The target is a DUF1659 domain-containing protein from Bacillaceae; the sequence shown may be one domain of a longer chain. "DUF" marks a domain of unknown function.

Target sequence: MAQSLIQQSQLRLVFEVGTDEAGKPMYRRKSFNNMKVTATPEQLLAVSQALASLQTYPLAQIERSDMHFITN

The binder is a nanobody, a single antibody domain that meets its target mainly through three loops, CDR1, CDR2 and CDR3.

Starting nanobody: QVQLQESGGGLVQAGGSLRLSCAASGRTSDIFYVGWYRQAPGKERELVATIVIDLGTDYADSVRGRFTIARDNAKNTVYLQMNSLNPEDTAVYYCNAATYDRRTGKASSYWGQGTQVTVSS

Predicted starting complex, target first:
């Protein structure tokens, strides 16, 4: 029976940093590649909001990306 | 209020290792983030490594695989282990810590005085 084992979690913060000449929003991303796989959405939200409050660009999106191994 | 003290800098030959320490004092329980930055003469300060307390770490591409950031909770100290040093790593290294007050939603940031790292060829 196959199993899925989480191995790595990445947190990515997306900030809106302005608009280009065409009026399209511009974004800047900050990533943390070695987050604990056991981090909860509540913990990730809280730390992302705290990090956002250290600077003035609006936090547009908070993303979590997980990598899993597939095994037997 | 938080005060930060860096130590562990010095002169080392290329290929060598150093371990920097960032010791925190004061109201340290509110610290959620520690970053190591560096600044070479005539260049902008750049982020080298970060730790989000109890949650994870990240590194600049130029140091990934050579530098490791870690925290010793018992000593309120964050370390930067620097291996395989090369002359391009020569800089003043600064510790930055951020605190978050959940009651007000405000974060504050604190810097140490810096410690010189010099890598000779």
């Amino acid at each position: 029976m196959a199993q899925s084992l989480i191995q790595q979690s990445q947190l990515r913060l997306v900030f809106e940093v302005g608009t280009d000449e065409a009026g399209k929003p511009m974004y800047r991303r900050k990533s943390f590649n070695n987050m604990k796989v056991t981090a909860t959405p509540e913990q990730l939200l809280a730390v992302s909001q705290a990090l956002a409050s250290l600077q003035t660009y609006p936090l547009a999106q908070i993303e979590r990306s997980d990598m899993h191994f597939i095994t037997n | 209020q938080v005060q930060l003290q860096e130590s562990g800098g010095g002169l080392v030959q290329a290929g060598g290792s150093l371990r920097l320490s960032c010791a925190a004092s004061g109201r340290t329980s509110d610290i959620f983030y520690v970053g190591w930055y560096r600044q070479a003469p005539g260049k902008e300060r750049e982020l080298v490594a970060t730790i989000v307390i109890d949650l994870g770490t990240d590194y600049a591409d130029s140091v990934r695989g050579r530098f490791t950031i870690a925290r010793d909770n018992a000593k309120n100290t964050v370390y930067l282990q620097m291996n395989s040093l090369n002359p391009e790593d020569t800089a003043v290294y600064y510790c930055n810590a951020a605190t978050y007050d959940r009651r007000t939603g405000k974060a504050s940031s604190y810097w140490g005085q810096g410690t010189q790292v010099t890598v000779s060829s």

Numbering runs sequentially along each chain, so both proteins have a Phe32. The site on the target combines a largely nonpolar helical face, including Val47, Ala50, Leu51 and Leu54, with a strand and loop edge running from Phe32 through Asn33, Asn34 and Met35 to Lys36. The starting nanobody sets CDR1 and CDR3 against the helical face, while CDR2 reaches both regions.

Everything said here about structure and binding is inferred by computation, not observed in an experiment. Each mutant is compared with the reference, the best design so far, which at first is the starting nanobody.

## Mutant 1: p.Phe32Tyr

This replacement is in CDR1, and its predicted effect is strongly negative. The reference stays as it is. There, the binder's Phe32 packs against the target's Val47, Ala50 and Leu51. The tyrosine mutant has no reliably modelled placement, so its own contacts cannot be read. Tyrosine keeps the ring but adds a polar hydroxyl, which probably suits these nonpolar neighbors poorly.

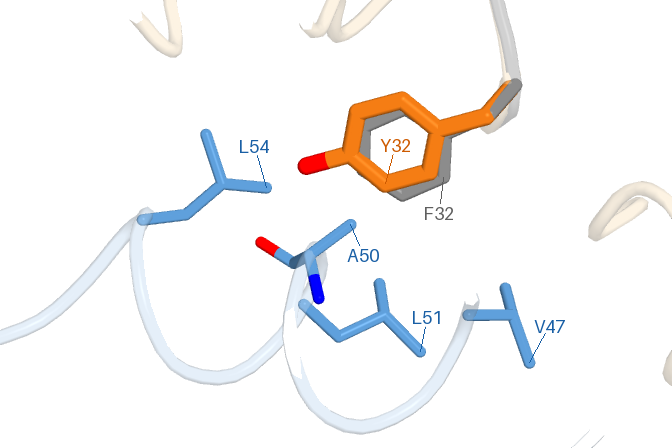
Binder p.Phe32Tyr, laid onto the earlier pose, with the old side chain in gray, the new one in orange and the target's Val47, Ala50, Leu51 and Leu54 in blue. The close-ups each come from a single predicted structure, whose polar contacts are dashed; only those that persist from model to model count as bonds in the text.

## Mutant 2: p.Leu55Thr

In CDR2, leucine gives way to threonine at position 55. The predicted effect is negative, and the reference is kept. Its Leu55 packs on the target's Met35, Ala39, Gln43 and Val47, while its backbone hydrogen-bonds with the backbone of Lys36. No dependable pose emerges for the mutant. Threonine is smaller and more polar, so a likely cause is weaker nonpolar packing.

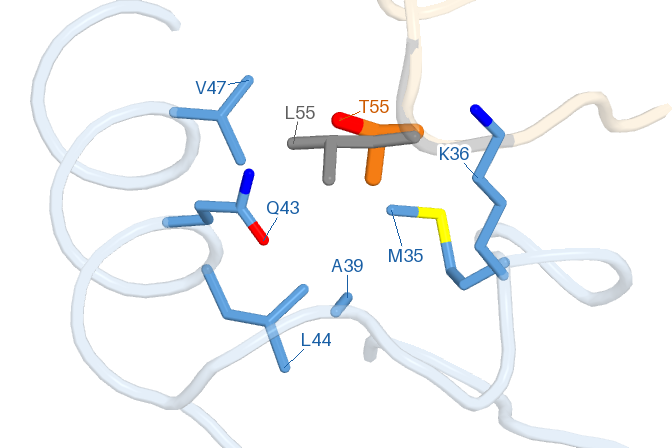
Binder p.Leu55Thr, laid onto the earlier pose, near the target's Met35, Lys36, Ala39, Gln43, Leu44 and Val47.

## Mutant 3: p.Val52Ile, p.Leu55Glu and p.Ala98Val

Two replacements in CDR2 join one in CDR3. Together, their predicted effect is negative, leaving the reference unchanged. In it, Val52 packs on the target's Phe32 and Val47, Leu55 holds the contacts just described, and Ala98 packs on the target's Leu54. The mutant's interface is not modelled with confidence. A charged glutamate in place of Leu55 is a plausible problem, but the replacements are not separated here.

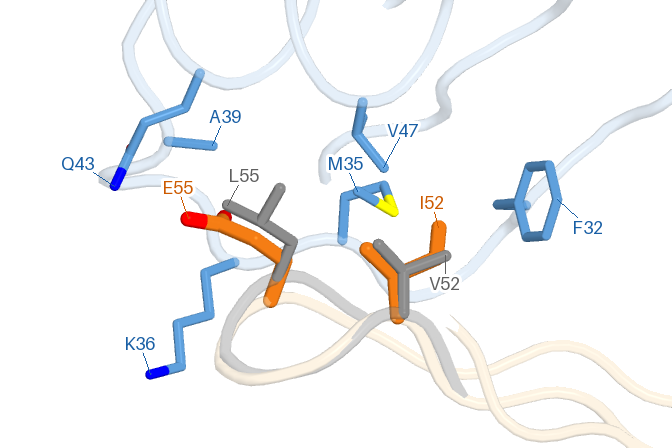
Binder p.Leu55Glu and p.Val52Ile, laid onto the earlier pose, near the target's Phe32, Met35, Lys36, Ala39, Gln43 and Val47.

## Mutant 4: p.Tyr100Gln

Here a CDR3 tyrosine becomes glutamine, with a negative predicted effect. The reference remains in place, its Tyr100 packing on the target's Ala50. Where glutamine would settle is uncertain in the model. It lacks an aromatic ring, and the loss of that broad nonpolar surface may explain the result.

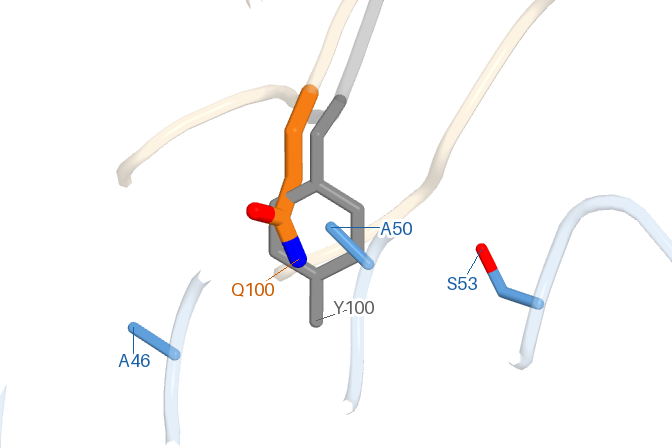
Binder p.Tyr100Gln near the target's Ala46, Ala50 and Ser53.

## Mutant 5: p.Thr50Ile, p.Leu55Val and p.Tyr100Trp

This mutant changes two CDR2 positions and one in CDR3. The predicted effect of the set is negative, and none of it is carried forward. In the reference, Thr50 only grazes the target's Phe32, whereas Leu55 and Tyr100 make the packing contacts already described. The mutant's contacts cannot be assigned reliably. Valine is shorter than leucine and may fill the space at 55 less well, but the combination cannot show which replacement is responsible.

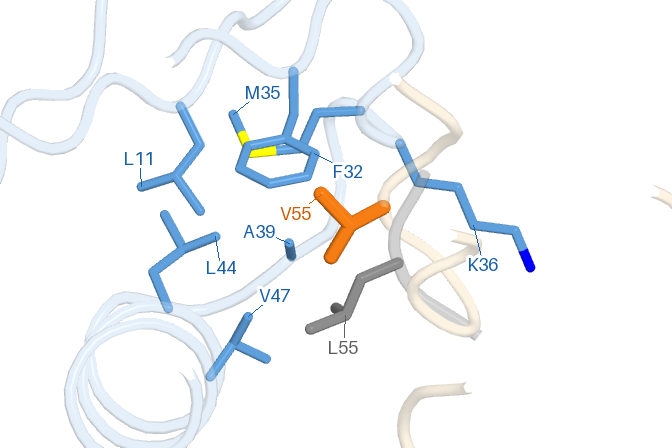
Binder p.Leu55Val near the target's Leu11, Phe32, Met35, Lys36, Ala39, Leu44 and Val47.

## Mutant 6: p.Ala107Gly

A single CDR3 replacement removes the alanine's methyl group. The predicted effect is positive, so this mutant becomes the reference. Ala107 had packed on the target's Ser53 and Leu54; Gly107 instead makes a backbone hydrogen bond to Ser53. Elsewhere, the binder's Phe32 gains packing on Leu54, and Tyr100 gains packing on Ser53. The smaller residue may allow a closer fit, though that is an inference from the new contacts.

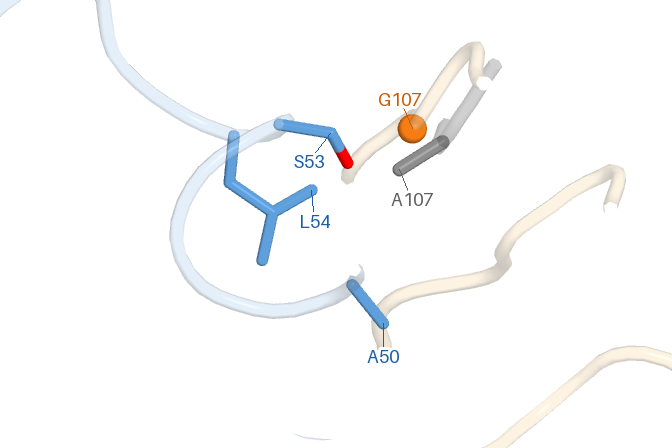
Binder p.Ala107Gly near the target's Ala50, Ser53 and Leu54.

## Mutant 7: p.Thr57Gln, p.Asp58Arg and p.Ser108Gln

Two CDR2 replacements are combined with one in CDR3. Their joint predicted effect is strongly negative, and the reference stands. Its Thr57 hydrogen-bonds through its backbone to the target's Asn34. Its Asp58 packs on Phe32 and Asn33 and hydrogen-bonds to Asn33, while Ser108 has only marginal contact with Leu54. The mutant yields no trustworthy pose. Arginine reverses the charge at 58, a possible source of trouble, but the share of each replacement is unknown.

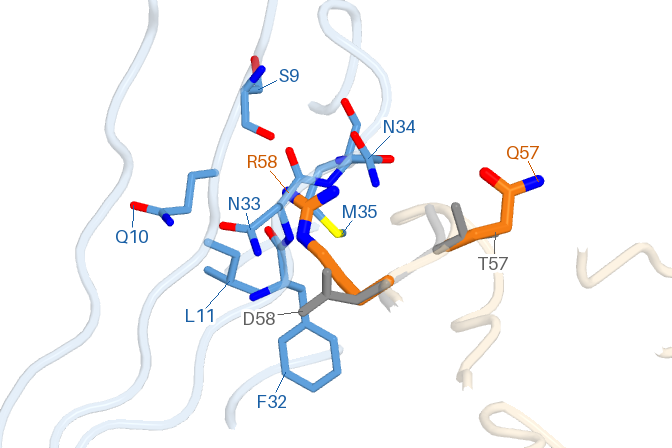
Binder p.Asp58Arg and p.Thr57Gln, laid onto the earlier pose, near the target's Ser9, Gln10, Leu11, Phe32, Asn33, Asn34 and Met35.

## Mutant 8: p.Tyr33Pro

In CDR1, proline replaces the tyrosine beside Phe32. The predicted effect is strongly negative, and the reference does not change. Its Tyr33 packs on the target's Leu51. The proline mutant's placement is too uncertain to interpret. Proline is smaller and has no aromatic ring, so lost packing is a reasonable explanation.

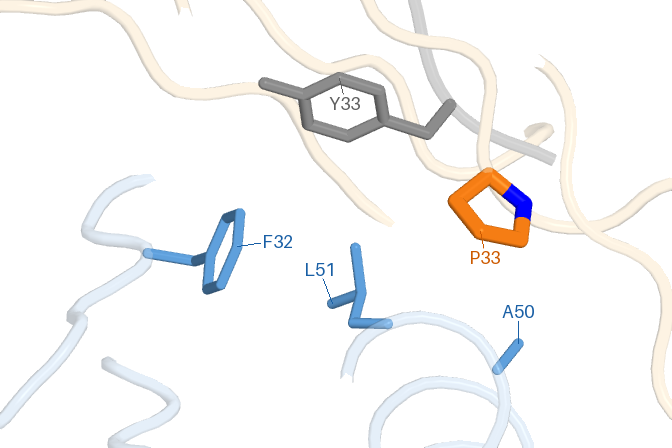
Binder p.Tyr33Pro near the target's Phe32, Ala50 and Leu51.

## Mutant 9: p.Val52Arg

Arginine takes the place of valine in CDR2, and the predicted effect is strongly negative. The reference keeps Val52, which packs on the target's Phe32 and Val47. No firm position can be given for the arginine. A long, positively charged side chain is probably a poor match for those nonpolar partners.

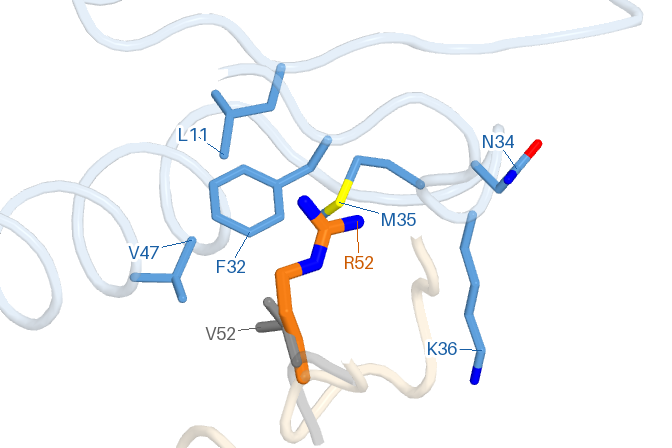
Binder p.Val52Arg, laid onto the earlier pose, near the target's Leu11, Phe32, Asn34, Met35, Lys36 and Val47.

## Mutant 10: p.Tyr59Thr

This replacement lies at the far end of CDR2. Its predicted effect is neutral, and the reference is retained. Tyr59 makes only slight contact with the target's Asn34, and Thr59 makes no lasting contact at all. Around it, the binder's Tyr33 gains packing on the target's Phe32, while Thr57 loses a backbone hydrogen bond to Asn34 and Asp58 loses packing on Asn33. These mixed changes fit a neutral result, and the original side chain contributed little.

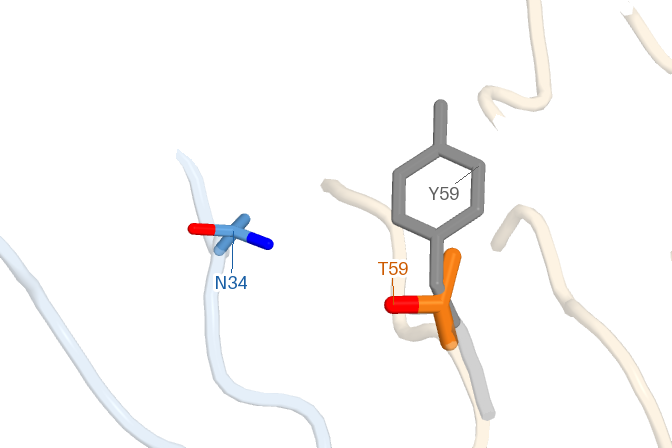
Binder p.Tyr59Thr near the target's Asn34.

## Mutant 11: p.Gly56Leu

Glycine becomes leucine in CDR2. The predicted effect is positive, and the mutant is the new reference. Gly56 merely brushes the target's Asn34, Met35 and Lys36, but Leu56 packs on Leu11, Phe32 and Met35. Asp54 exchanges its backbone hydrogen bond to Lys36 for a salt bridge with it. Thr50 gains packing on the target's Phe32, and Leu55 shifts from Met35 toward Lys36. In the other direction, the binder's Phe32 loses its packing on Val47. Added nonpolar surface at 56 is the likeliest benefit.

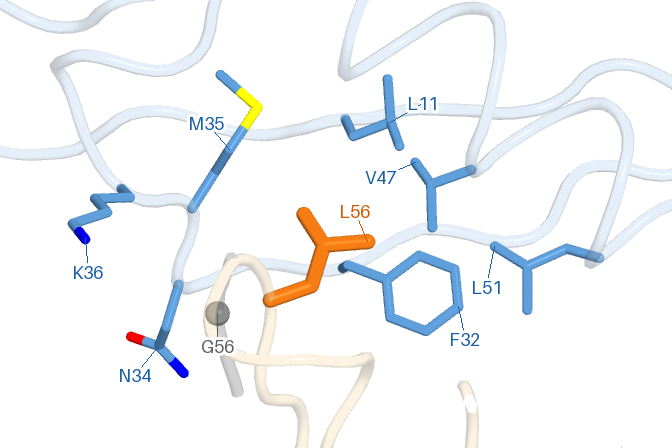
Binder p.Gly56Leu near the target's Leu11, Phe32, Asn34, Met35, Lys36, Val47 and Leu51.

## Mutant 12: p.Val52Leu, p.Leu56Gly and p.Thr104Ser

Two CDR2 replacements, one of them restoring the original Gly56, accompany one in CDR3. The set has a positive predicted effect and becomes the reference. Leu52 keeps Val52's packing on the target's Phe32 and Val47 and adds Met35 and Leu51. Gly56 gives up the packing of Leu56, and the contacts with Lys36 shift again: Asp54 regains its backbone hydrogen bond but loses the salt bridge, and Leu55 no longer packs there. Thr50 also loses its packing on Phe32. Position 104 has no steady target contact before or after. The larger nonpolar side chain at 52 may outweigh the losses, but its effect is not isolated.

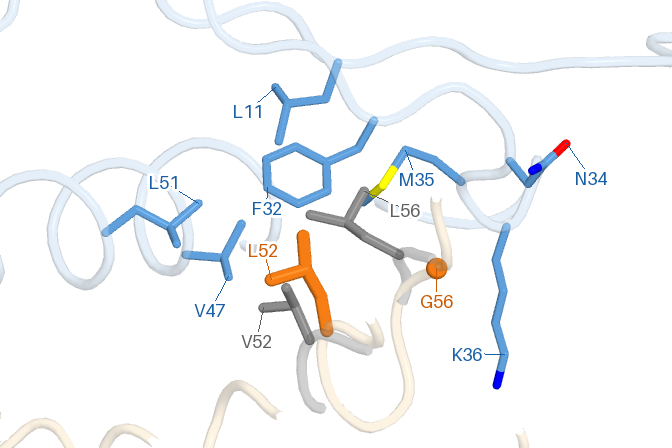
Binder p.Val52Leu and p.Leu56Gly near the target's Leu11, Phe32, Asn34, Met35, Lys36, Val47 and Leu51.

## Mutant 13: p.Asp101Asn

This CDR3 replacement swaps a negative charge for a neutral amide. The predicted effect is neutral, so the reference is unchanged. Neither Asp101 nor Asn101 touches the target steadily, which agrees with the charge mattering little here.

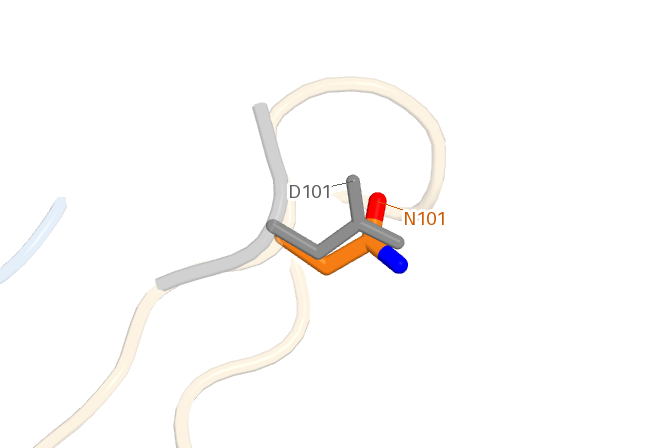
Binder p.Asp101Asn, with no target residue close enough to be drawn.

## Mutant 14: p.Leu52Thr

Threonine now replaces Leu52 in CDR2. The predicted effect is strongly negative, and the reference keeps its leucine, which packs on the target's Phe32, Met35, Val47 and Leu51. The mutant cannot be placed with confidence. Threonine is smaller and more polar, so it probably serves this nonpolar pocket less well.

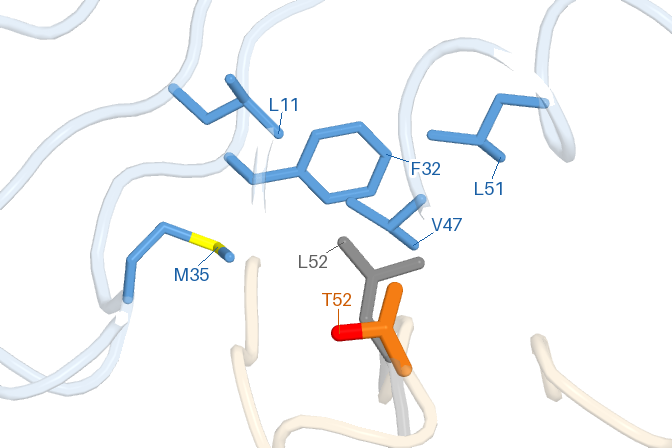
Binder p.Leu52Thr, laid onto the earlier pose, near the target's Leu11, Phe32, Met35, Val47 and Leu51.

## Mutant 15: p.Ser108Met

In CDR3, serine becomes the longer, less polar methionine. The predicted effect is neutral, and the replacement is not adopted. Both side chains make only fleeting contact with the target's Leu54, so the extra size appears to gain nothing.

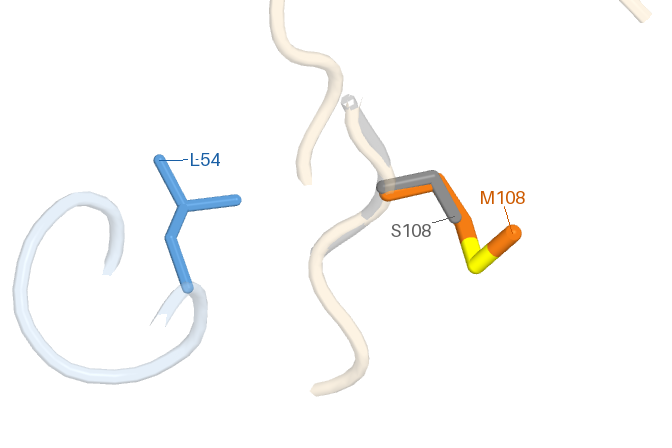
Binder p.Ser108Met near the target's Leu54.

## Mutant 16: p.Leu52Ile

Isoleucine replaces leucine in CDR2, an exchange between nonpolar side chains of equal size. The predicted effect is negative, and the reference is retained. Ile52 still packs on the target's Phe32, Met35 and Val47 but loses Leu51. Since size and polarity barely differ, the side chain's shape probably matters.

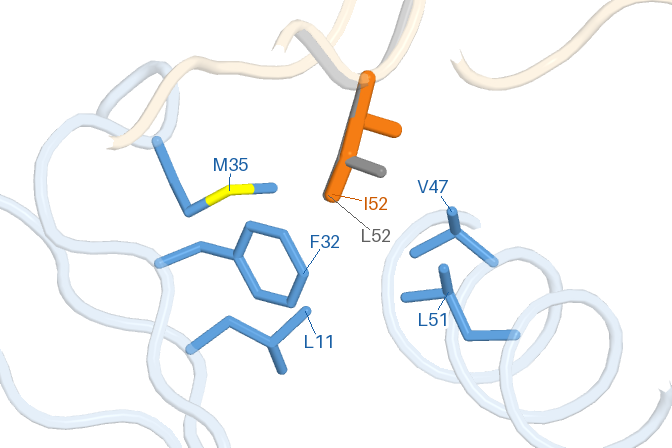
Binder p.Leu52Ile near the target's Leu11, Phe32, Met35, Val47 and Leu51.

## The final design

The best design overall is mutant 12. It differs from the starting nanobody by p.Val52Leu, p.Thr104Ser and p.Ala107Gly, and its predicted improvement over that start is large.

Final nanobody: QVQLQESGGGLVQAGGSLRLSCAASGRTSDIFYVGWYRQAPGKERELVATILIDLGTDYADSVRGRFTIARDNAKNTVYLQMNSLNPEDTAVYYCNAATYDRRSGKGSSYWGQGTQVTVSS

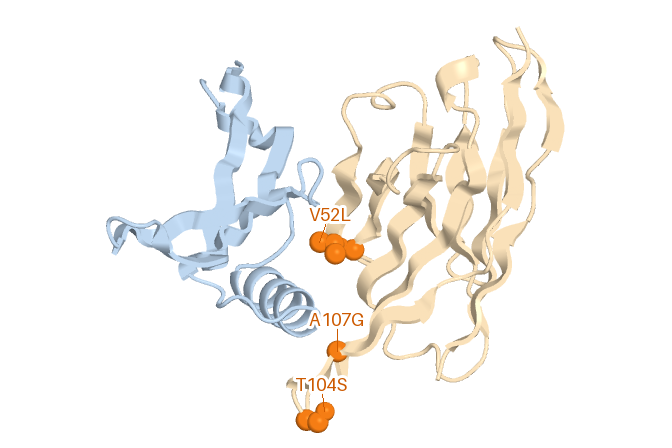
The whole final complex, with the target in pale blue, the binder in pale orange and the side chains that differ from the start as orange spheres.

## What this target wants from a binder

The predictions favor nonpolar side chains against the helical face. At position 32, phenylalanine is preferred to tyrosine. At 33, tyrosine is preferred to proline. Position 52 favors leucine over isoleucine and, more strongly, over threonine; arginine also fares badly there when it replaces valine. The advantage of leucine over valine is likely but not isolated.

Leucine is the safest choice at 55: threonine alone is unfavorable, and glutamate and valine appear only in unfavorable combinations. At 100, tyrosine is preferred to glutamine, while tryptophan remains unresolved because it was tried only alongside other replacements. Glycine is favored over alanine at 107, where its backbone reaches the target's Ser53.

Along the polar edge, the modelled hydrogen bonds of Thr57 with Asn34 and of Asp58 with Asn33 are worth preserving, although those positions were changed only together. Asp54 is also worth keeping for its contact with Lys36, but no replacement tests it. Position 56 is less settled: leucine helps when valine is at 52, yet the final design has glycine there beside Leu52.

Positions 59, 101 and 108 tolerate the single replacements tried, so they offer room for change but little sign of gain. The main things to avoid are polar or charged side chains at 52 and 55, and loss of the aromatic rings at 33 and 100.